Side-chain swaps in a minibinder against a tetratricopeptide repeat protein

The target, a tetratricopeptide repeat protein from Flammeovirgaceae (possibly one domain of it): MNNEKKLKINELFGQLKQVTDQEQIKEIESTILSLWLHSDNTSIEGLMAEGMEQMKESQYTEALDTFGRVIKMDPLYVEGWNKRAIVYYLRGEFKRAMNDIQRALIIEPRHFAAMSGMANIYREVLAYKRALGVLERMTQISPHRQTLDEQIRALKEKI

The starting design, a 63-residue minibinder: SEIERIAEDIEEAFEAYFEADPDDKKERKRLFERIYDLFKELFKASGADEESLVEGMQVFEEQ

Predicted structure:
């Protein structure tokens, strides 16, 4: 990831600390996700588009192979790990999904989409205290997102 | 390639870390430090800035 892109992403995370309008928060988060998804490598861009279409069509075996090829080409491209984790999650392969999520979070510790996947897995396996810990970390990144507060309150009732 | 070799070593270290006895604190610390060293090698070999790696490893450790 180049320095100009890193600076833009850091600015957007700074905005998440200040903005309270929920639609603006969604737009900022969407922009960050788009910046993470973009790659200057046209082969990675093509494979990512192919893998995402395969996911949409429930072609999960194909999508795993496609995202696996992305990961081999650039093991620091975080969206390869994040997207493959989603496919593993949709297949119910939670250990493999968690492995890929953890790789994504080592590379990008502010990857809120990967954190959301982690919290979802913890809830699926009834690990509510761990799910709560993930959600609380997400509030440190996006403190004014109201849906996080709602999820935290609901989860505390189960503990 | 060097990047591929390092990535394969990371896979093996992760497998060992998840297979290790969670109560064996010495072995888990050794495997954690190996994972960290391998990621430092990967960032260096890739020409990537490792500024966020300390935080990323802390998030992983808190699992």
């Amino acid at each position: 990831m180049n320095n100009e892109k890193k600076l833009k992403i850091n600015e957007l995370f700074g905005q998440l600390k200040q903005v309270t309008d929920q639609e603006q928060i969604k737009e900022i988060e969407s922009t960050i996700l788009s910046l993470w998804l973009h790659s200057d490598n046209t082969s990675i861009e093509g494979l990512m588009a192919e893998g995402m279409e395969q996911m949409k069509e429930s072609q999960y075996t194909e999508a795993l192979d496609t995202f696996g090829r992305v990961i081999k080409m650039d093991p620091l491209y975080v969206e390869g790990w994040n997207k493959r984790a989603i496919v593993y999650y949709l297949r119910g392969e939670f250990k493999r999904a968690m492995n890929d999520i953890q790789r994504a979070l080592i590379i990008e510790p502010r990857h809120f989409a990967a954190m959301s996947g982690m919290a979802n897995i913890y809830r699926e396996v009834l690990a509510y205290k761990r799910a709560l810990g993930v959600l609380e970390r997400m509030t440190q990144i996006s403190p004014h997102r109201q849906t996080l507060d709602e999820q935290i309150r609901a989860l505390k009732e189960k503990i | 390639s060097e990047i591929e070799r390092i990535a394969e070593d990371i896979e093996e270290a992760f497998e060992a870390y998840f297979e290790a006895d969670p109560d064996d604190k010495k072995e888990r610390k050794r495997l954690f430090e190996r994972i960290y060293d391998l990621f430092k090698e990967l960032f260096k070999a890739s020409g990537a800035d490792e500024e966020s790696l300390v935080e990323g490893m802390q998030v992983f450790e808190e699992q």

The site centred on the target's helical residues Asn99, Gln102, Arg103, Leu105 and Ile106, together with Pro75, Leu76 and Pro109 in its loops. The target's Lys6, Met118, Tyr122 and Arg137 supplied further contacts, and all three binder helices took part. Every structure and binding effect described here was computed, and none was measured. Each mutant was made from the template, meaning the best design at that point, and compared with it. Swapped residues always belong to the binder.

Mutant 1. Phe14 to Gln replaced a helix 1 ring that rested on the target's Arg103 and Ile106. Predicted binding was far weaker, and the mutant had no reliable placement on the target. Glutamine is smaller and polar, so it probably could not cover the isoleucine and the arginine's aliphatic stem as the ring had.

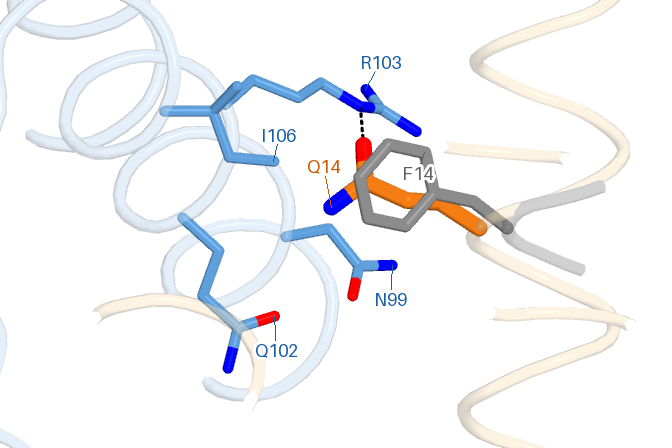
Phe14 to Gln near the target's Asn99, Gln102, Arg103 and Ile106, with the old side chain gray, the new one orange and target residues blue. Throughout, dashed lines are the polar contacts of just the one model drawn; the description keeps to bonds found in a majority of the models.

Mutant 2. Three swaps came together: Glu11 to Trp, Leu42 to Ala and Leu53 to Tyr. Glu11 had formed a salt bridge with the target's Arg103, Leu42 had lain against its Pro75 and Leu76, and Leu53 had grazed its Ile106. The mutant was far inferior by the score. Its position was uncertain, and the lost charge, the shortened hydrophobic side chain or the added rings could each have been responsible.

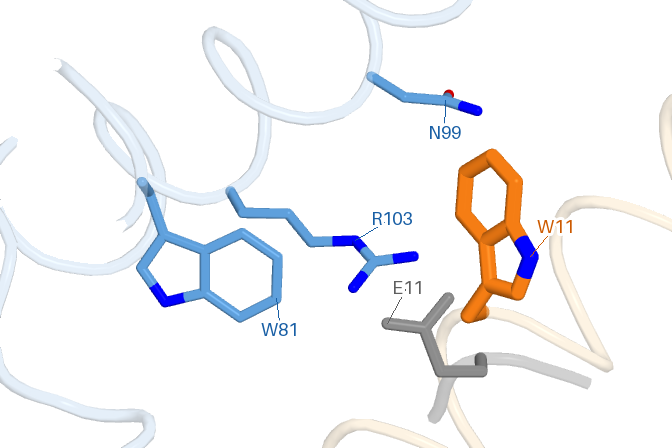
Glu11 to Trp, overlaid on the template's pose, by the target's Trp81, Asn99 and Arg103.

Mutant 3. Glu55 to Met and Gly56 to Leu altered neighbours in helix 3. Glu55 had leaned on the target's Pro109, while Gly56 had only brushed its Leu105, Ile106 and Pro109. The predicted effect was strongly negative, with no trustworthy complex. Glycine can let a helix approach a surface closely, so leucine may have obstructed that approach, though the methionine could also have contributed.

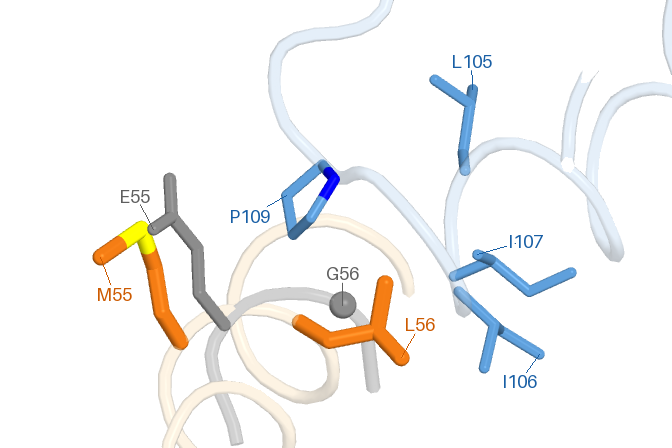
Gly56 to Leu and Glu55 to Met beside the target's Leu105, Ile106, Ile107 and Pro109.

Mutant 4. Leu53 to Arg was tested alone, at a helix 3 position that had made only glancing contact with the target's Ile106. This was a much poorer predicted binder, and it did not dock convincingly. So small a contact hardly explained the loss. The leucine may have supported the binder's own helix packing, or a charge may have been unwelcome near this nonpolar patch.

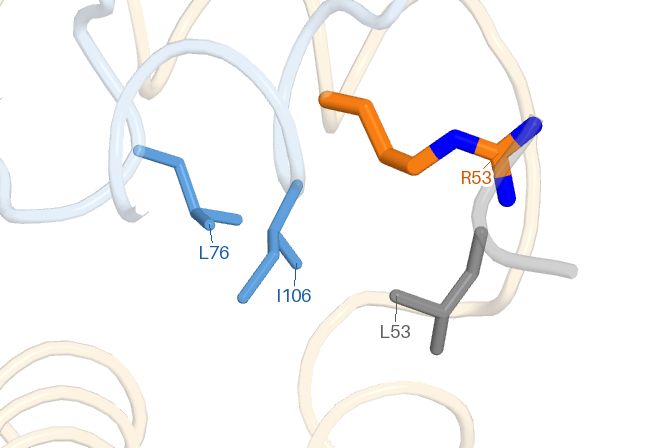
Leu53 to Arg, overlaid on the template's pose, near the target's Leu76 and Ile106.

Mutant 5. Leu53 to Ile was paired with Gly56 to Asp. Both old residues had skimmed the target's Ile106, and the glycine had also skimmed its Leu105 and Pro109. The modelled interface deteriorated sharply, leaving no dependable arrangement. Aspartate seemed the likelier cause, since it brought bulk and charge to a hydrophobic surface, but the mild-looking isoleucine was not tested separately.

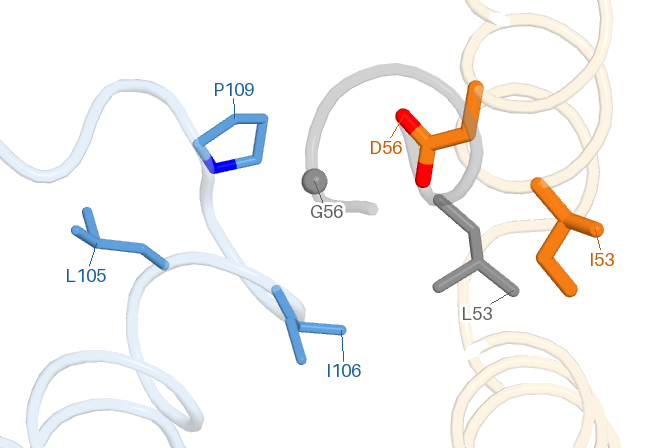
Gly56 to Asp and Leu53 to Ile, overlaid on the template's pose, with the target's Leu105, Ile106 and Pro109.

Mutant 6. The swaps were Ser52 to Val, Met57 to Val and Gln63 to Val. Ser52 had contacted the target's Pro109 and Met57 its Ile106, while Gln63 had met its Met118 and hydrogen-bonded to its Tyr122. Predicted binding was much weaker. Val52 still reached Pro109, but Val57 had no consistent partner, and Val63 touched the target's Met118 and Val134 without the hydrogen bond. The binder's Glu11 gained packing and a backbone hydrogen bond with the target's Arg103, and its Glu19 paired with the target's Lys95. These gains apparently did not offset the losses, or valine's poor helix propensity.

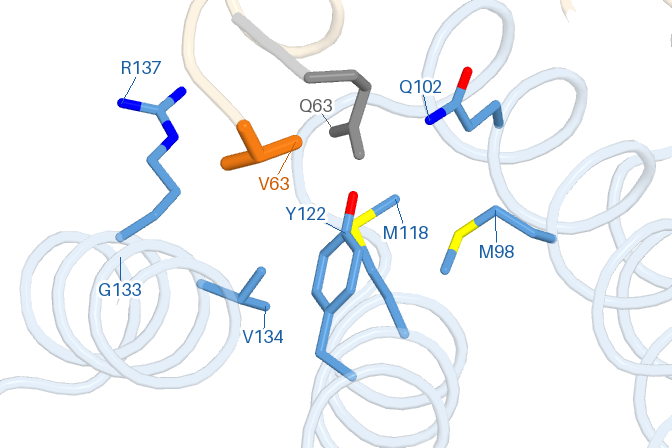
Gln63 to Val among the target's Met118, Tyr122, Val134 and Arg137.

Mutant 7. Glu55 to Asp and Glu62 to Ser shortened two helix 3 side chains, which had respectively touched the target's Pro109 and formed a salt bridge with its Arg137. The mutant was inferior by the score. Asp55 stayed on Pro109, and Ser62 made only a hydrogen bond to Arg137. Elsewhere, the binder's Glu11 paired with the target's Arg84, and its Phe39 reached the target's Ile107. The lost charge pair may have mattered, as may aspartate's weaker preference for helices.

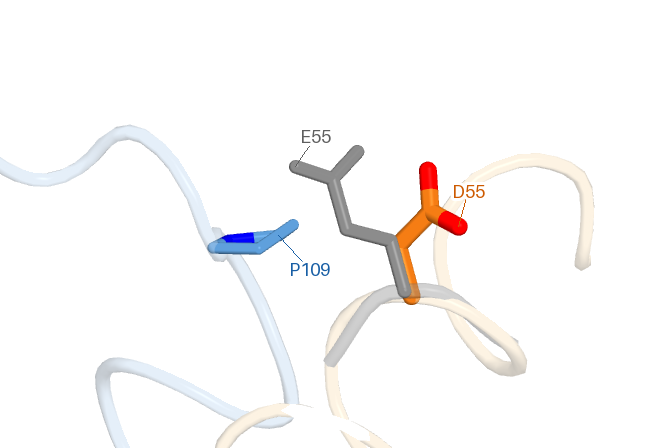
Glu55 to Asp next to the target's Pro109.

Mutant 8. Phe43 to Tyr added a hydroxyl to a helix 2 ring that sat against the target's Leu76. The modelled interface improved, and this mutant became the template. Tyr43 kept the Leu76 contact and showed no new hydrogen bond, so the contacts left the gain unexplained. Possibly the ring preserved the packing while the hydroxyl suited a partly exposed edge.

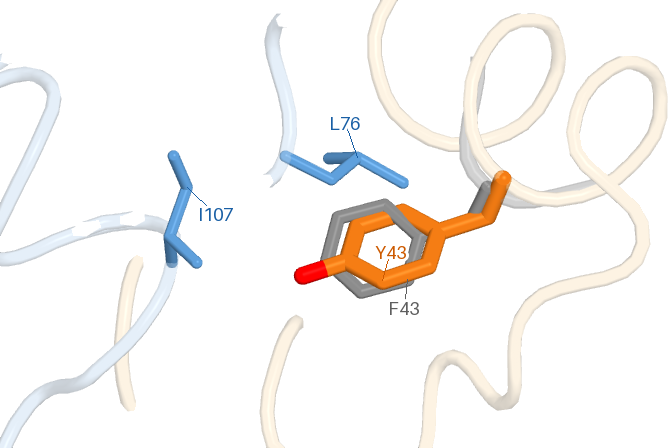
Phe43 to Tyr beside the target's Leu76 and Ile107.

Mutant 9. Leu53 to Tyr was combined with Gln63 to Lys. The leucine had lightly touched the target's Ile106, and the glutamine had contacted its Met118 and hydrogen-bonded to its Tyr122. The predicted effect was heavily negative, and no credible binding geometry emerged. Tyr53 had also appeared in mutant 2, which cast suspicion on it, but lysine might equally have been repelled by the target's nearby Arg130 and Arg137.

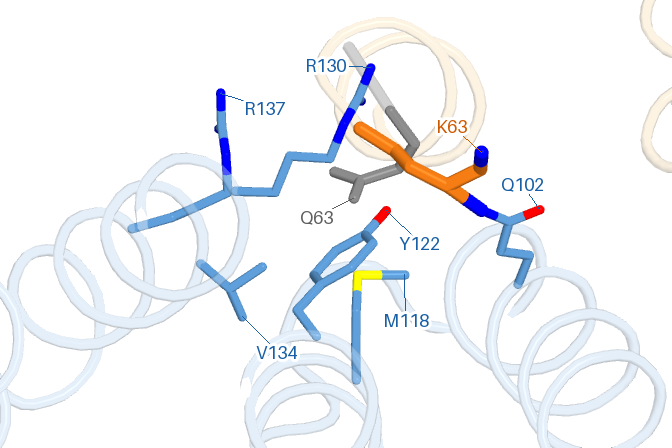
Gln63 to Lys near the target's Met118, Tyr122, Arg130 and Arg137.

Mutant 10. Ile3 to Leu, Phe39 to His and Gly56 to Lys touched all three helices. Ile3 had rested on the target's Pro75 and Phe39 on its Ile106, with Gly56 just reaching its Leu105, Ile106 and Pro109. The result was a far poorer predicted binder, without a well-defined position. Lysine may have crowded the glycine's site, and histidine offered a less hydrophobic ring, but the three effects could not be separated.

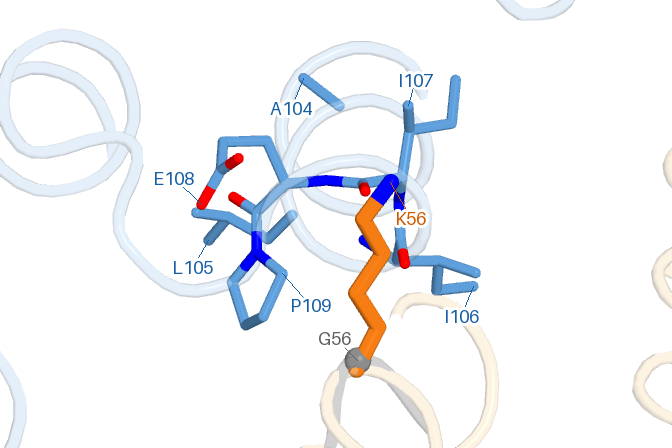
Gly56 to Lys, overlaid on the template's pose, against the target's Leu105, Ile106 and Pro109.

Mutant 11. The swaps were Ala7 to Gln, Glu62 to Asp and Gln63 to Ser. Ala7 had touched the target's Pro75, Glu62 had paired with its Arg137, and Gln63 had engaged its Met118 and Tyr122. Predicted binding was stronger, and all three swaps entered the template. Gln7 kept Pro75 and added a hydrogen bond to the target's Arg103. Asp62 retained the salt bridge, while Ser63 stayed on Met118 without glutamine's bond to Tyr122. The binder's Ile10 and Phe39 now also packed against Arg103, and its Val59 against the target's Pro109. Fuller engagement of Arg103 was a plausible reason, though no single swap could be credited.

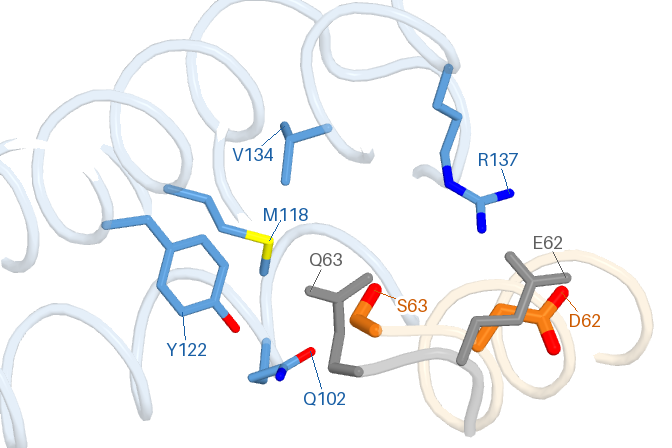
Gln63 to Ser and Glu62 to Asp near the target's Met118, Tyr122 and Arg137.

Mutant 12. Gly56 to Val was the sole swap, at the point where helix 3 skirted the target's Leu105, Ile106 and Pro109. The mutant was markedly inferior by the score and could not be placed with confidence. Even a modest hydrophobic side chain was costly here, which suggested a lack of room and fitted the results with leucine, aspartate and lysine. The glycine's sparse contacts had apparently not signalled a cavity to fill.

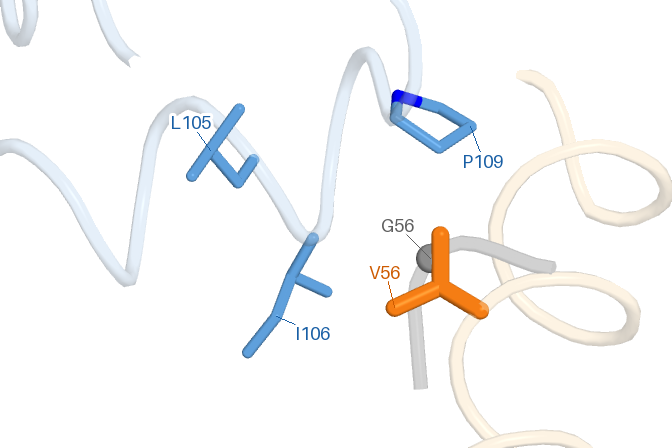
Gly56 to Val, overlaid on the template's pose, facing the target's Leu105, Ile106 and Pro109.

Mutant 13. Glu55 to Leu accompanied Gly56 to Gln. The glutamate had lain on the target's Pro109, and the glycine had grazed that proline along with the target's Leu105 and Ile106. The modelled interface deteriorated greatly, with no settled binding mode. A neutral, flexible side chain at position 56 probably met the same shortage of space, although the leucine's share was unknown.

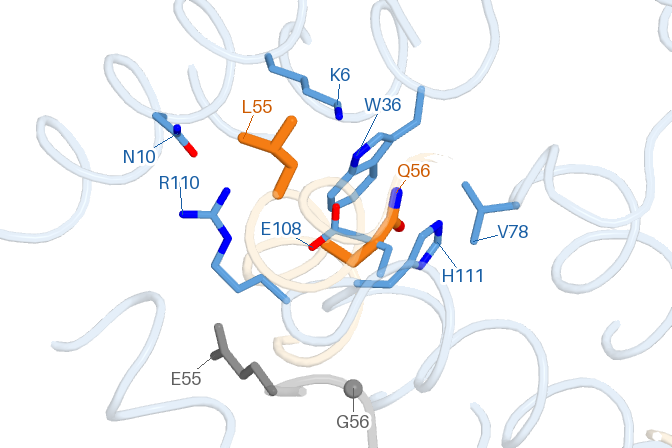
Gly56 to Gln and Glu55 to Leu, overlaid on the template's pose, with the target's Glu108, Arg110 and His111 among the residues drawn.

Mutant 14. This mutant carried Ile3 to Leu, Phe14 to Trp and Glu55 to Ala. Ile3 had contacted the target's Pro75, Phe14 its Arg103 and Ile106, and Glu55 its Pro109. Predicted binding fell steeply, and the docking was unreliable. Together with mutant 1, this hinted that position 14 needed phenylalanine's size as well as its nonpolar ring, but the other two swaps left that open.

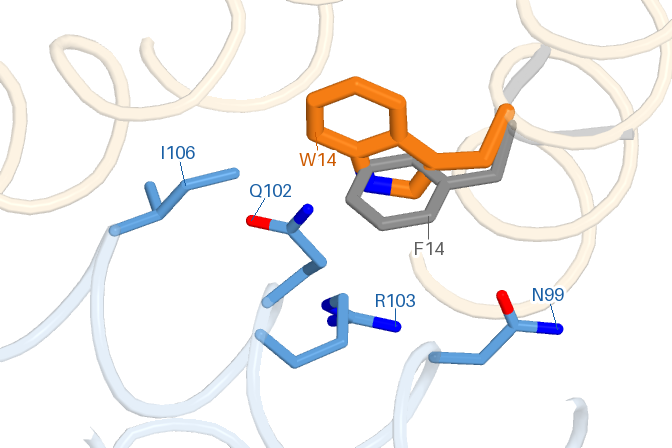
Phe14 to Trp, overlaid on the template's pose, by the target's Asn99, Gln102, Arg103 and Ile106.

Mutant 15. Asp49 to Phe and Val59 to Leu replaced a loop residue salt-bridged to the target's Lys6 and a helix 3 residue seated on its Leu105 and Pro109. The predicted effect was severely negative, and no convincing complex formed in the model. Phenylalanine could not sustain the charge pair, and the longer leucine may have pushed the helix outward. Either might have sufficed.

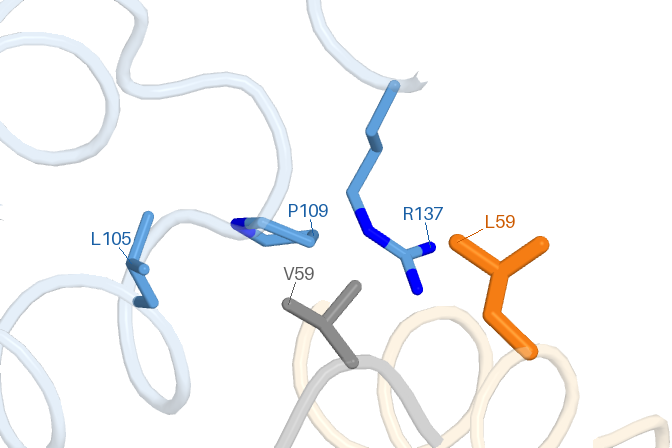
Val59 to Leu, overlaid on the template's pose, near the target's Leu105, Pro109 and Arg137.

Mutant 16. Glu4 to Ser and Tyr43 to Asp removed a salt-bridge partner of the target's Lys72 and the ring lying on its Leu76. This was a much poorer predicted binder, with an uncertain orientation. A short, charged aspartate was probably ill suited to a leucine that had accommodated both phenylalanine and tyrosine, though the missing salt bridge may have added to the loss.

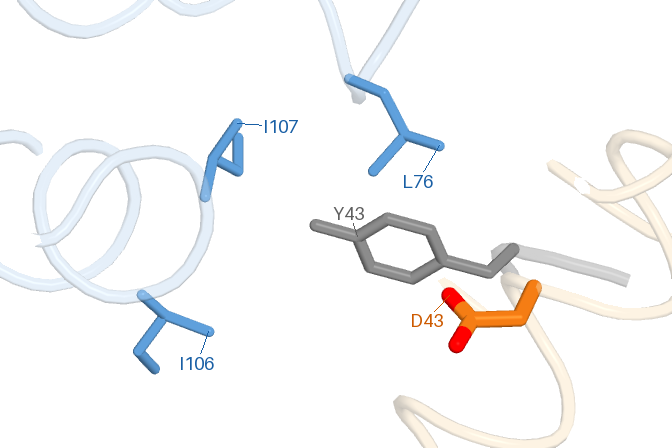
Tyr43 to Asp, overlaid on the template's pose, beside the target's Leu76, Ile106 and Ile107.

Mutant 17. The swaps were Gln7 to Asn, Glu55 to Gln and Asp62 to Glu. Gln7 had touched the target's Pro75 and hydrogen-bonded to its Arg103, Glu55 had met its Pro109, and Asp62 had paired with its Arg137. Predicted binding was essentially unchanged, and the template was kept. Each replacement reproduced its predecessor's contacts, although the binder's Glu11 lost its salt bridge to Arg103. These positions seemed to tolerate close chemical relatives, unless opposing effects had cancelled.

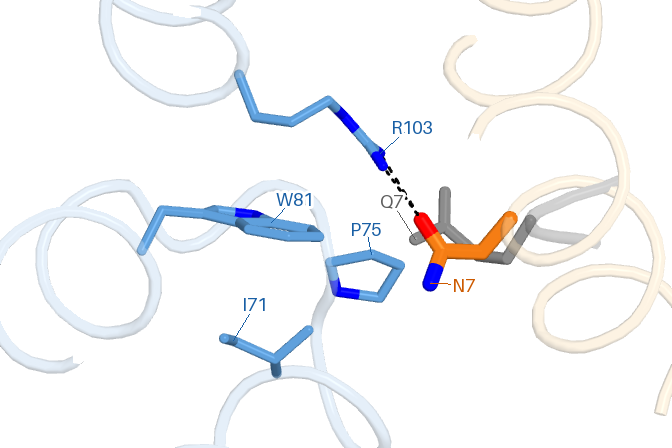
Gln7 to Asn among the target's Ile71, Pro75, Trp81 and Arg103.

Mutant 18. Phe39 to Tyr was paired with Ser52 to Gln. The phenylalanine had packed against the target's Arg103 and Ile106, and the serine against its Pro109. The mutant was superior by the score and became the template. Tyr39 held on to Ile106 and hydrogen-bonded to Arg103, while Gln52 stayed on Pro109 and hydrogen-bonded to the target's Glu108. The binder's Ile10 lost its contact with Arg103. Both swaps added a polar bond while retaining a nonpolar contact, which likely helped, but their shares were not resolved.

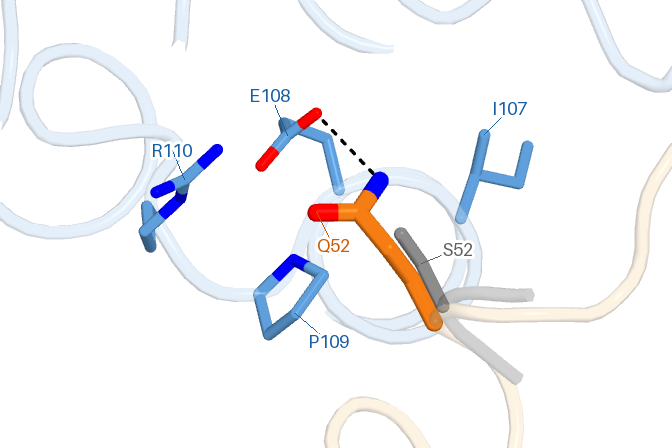
Ser52 to Gln by the target's Ile107, Glu108, Pro109 and Arg110.

Mutant 19. Glu11 to Arg and Tyr39 to Lys changed two neighbours of the target's Arg103. Glu11 had by then only grazed it, whereas Tyr39 had hydrogen-bonded to it and rested on the target's Ile106. The modelled interface deteriorated badly, and no reliable placement remained. Two new positive charges beside an arginine were probably repulsive, and the ring covering Ile106 was also gone.

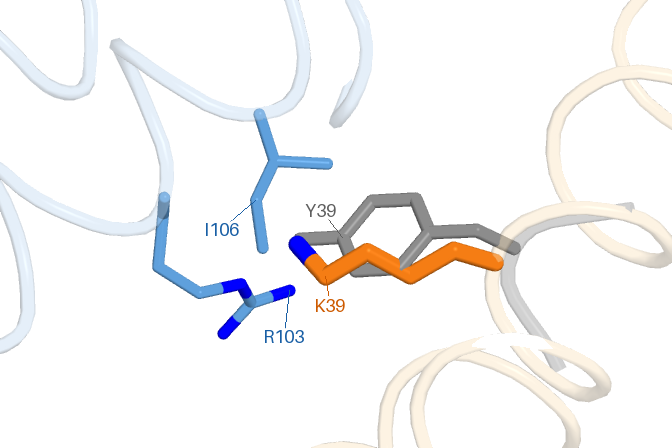
Tyr39 to Lys, overlaid on the template's pose, next to the target's Arg103 and Ile106.

Mutant 18 was the best design overall, far superior to the start by the score and with a confidently modelled interface. It carried Ala7 to Gln, Phe39 to Tyr, Phe43 to Tyr, Ser52 to Gln, Glu62 to Asp and Gln63 to Ser.

Its sequence: SEIERIQEDIEEAFEAYFEADPDDKKERKRLFERIYDLYKELYKASGADEEQLVEGMQVFEDS

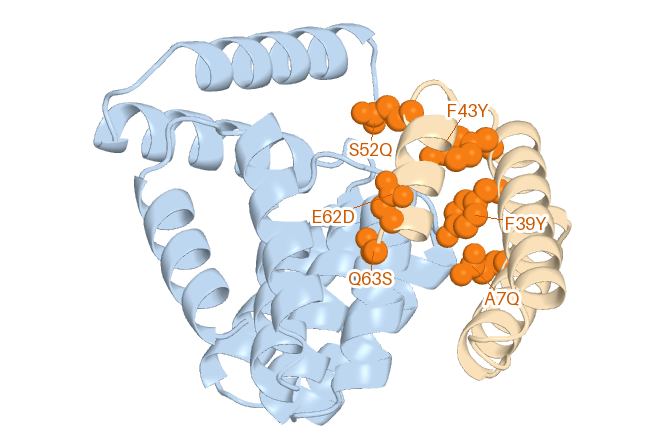
The final complex, with the target pale blue, the binder pale orange and side chains that differ from the start shown as orange spheres.

The predictions favored a binder that covered the target's Ile106 with nonpolar surface, supplied here by Phe14, Tyr39, Met57 and Phe60, and offered hydrogen-bonding partners to its Arg103, here Gln7 and Tyr39. The target's Pro75 and Leu76 were met by the binder's Ile3, Leu42 and an aromatic ring at position 43, preferably tyrosine. Along helix 3, the favored arrangement had glycine at 56, leucine at 53, a compact Val59 on the target's Leu105 and Pro109, and Gln52 reaching its Glu108. At the margins, the binder's Phe18 lay on the target's Asn99 and Gln102, Asp49 paired with its Lys6, and Ser63 touched its Met118 and made a backbone hydrogen bond with its Tyr122. Either acid appeared acceptable at binder position 62, although the salt bridge to the target's Arg137 was not among the final contacts.

The clearest things to avoid, each shown by a single swap, were glutamine at binder position 14, arginine at 53 and valine at 56, where every other side chain tried also accompanied a large predicted loss. Combined swaps argued, less firmly, against positive charge near the target's Arg103 and against stripping hydrophobic cover from its Leu76 and Ile106. Overall, the predictions favored keeping the close nonpolar fit and adding neutral polar groups at its edges.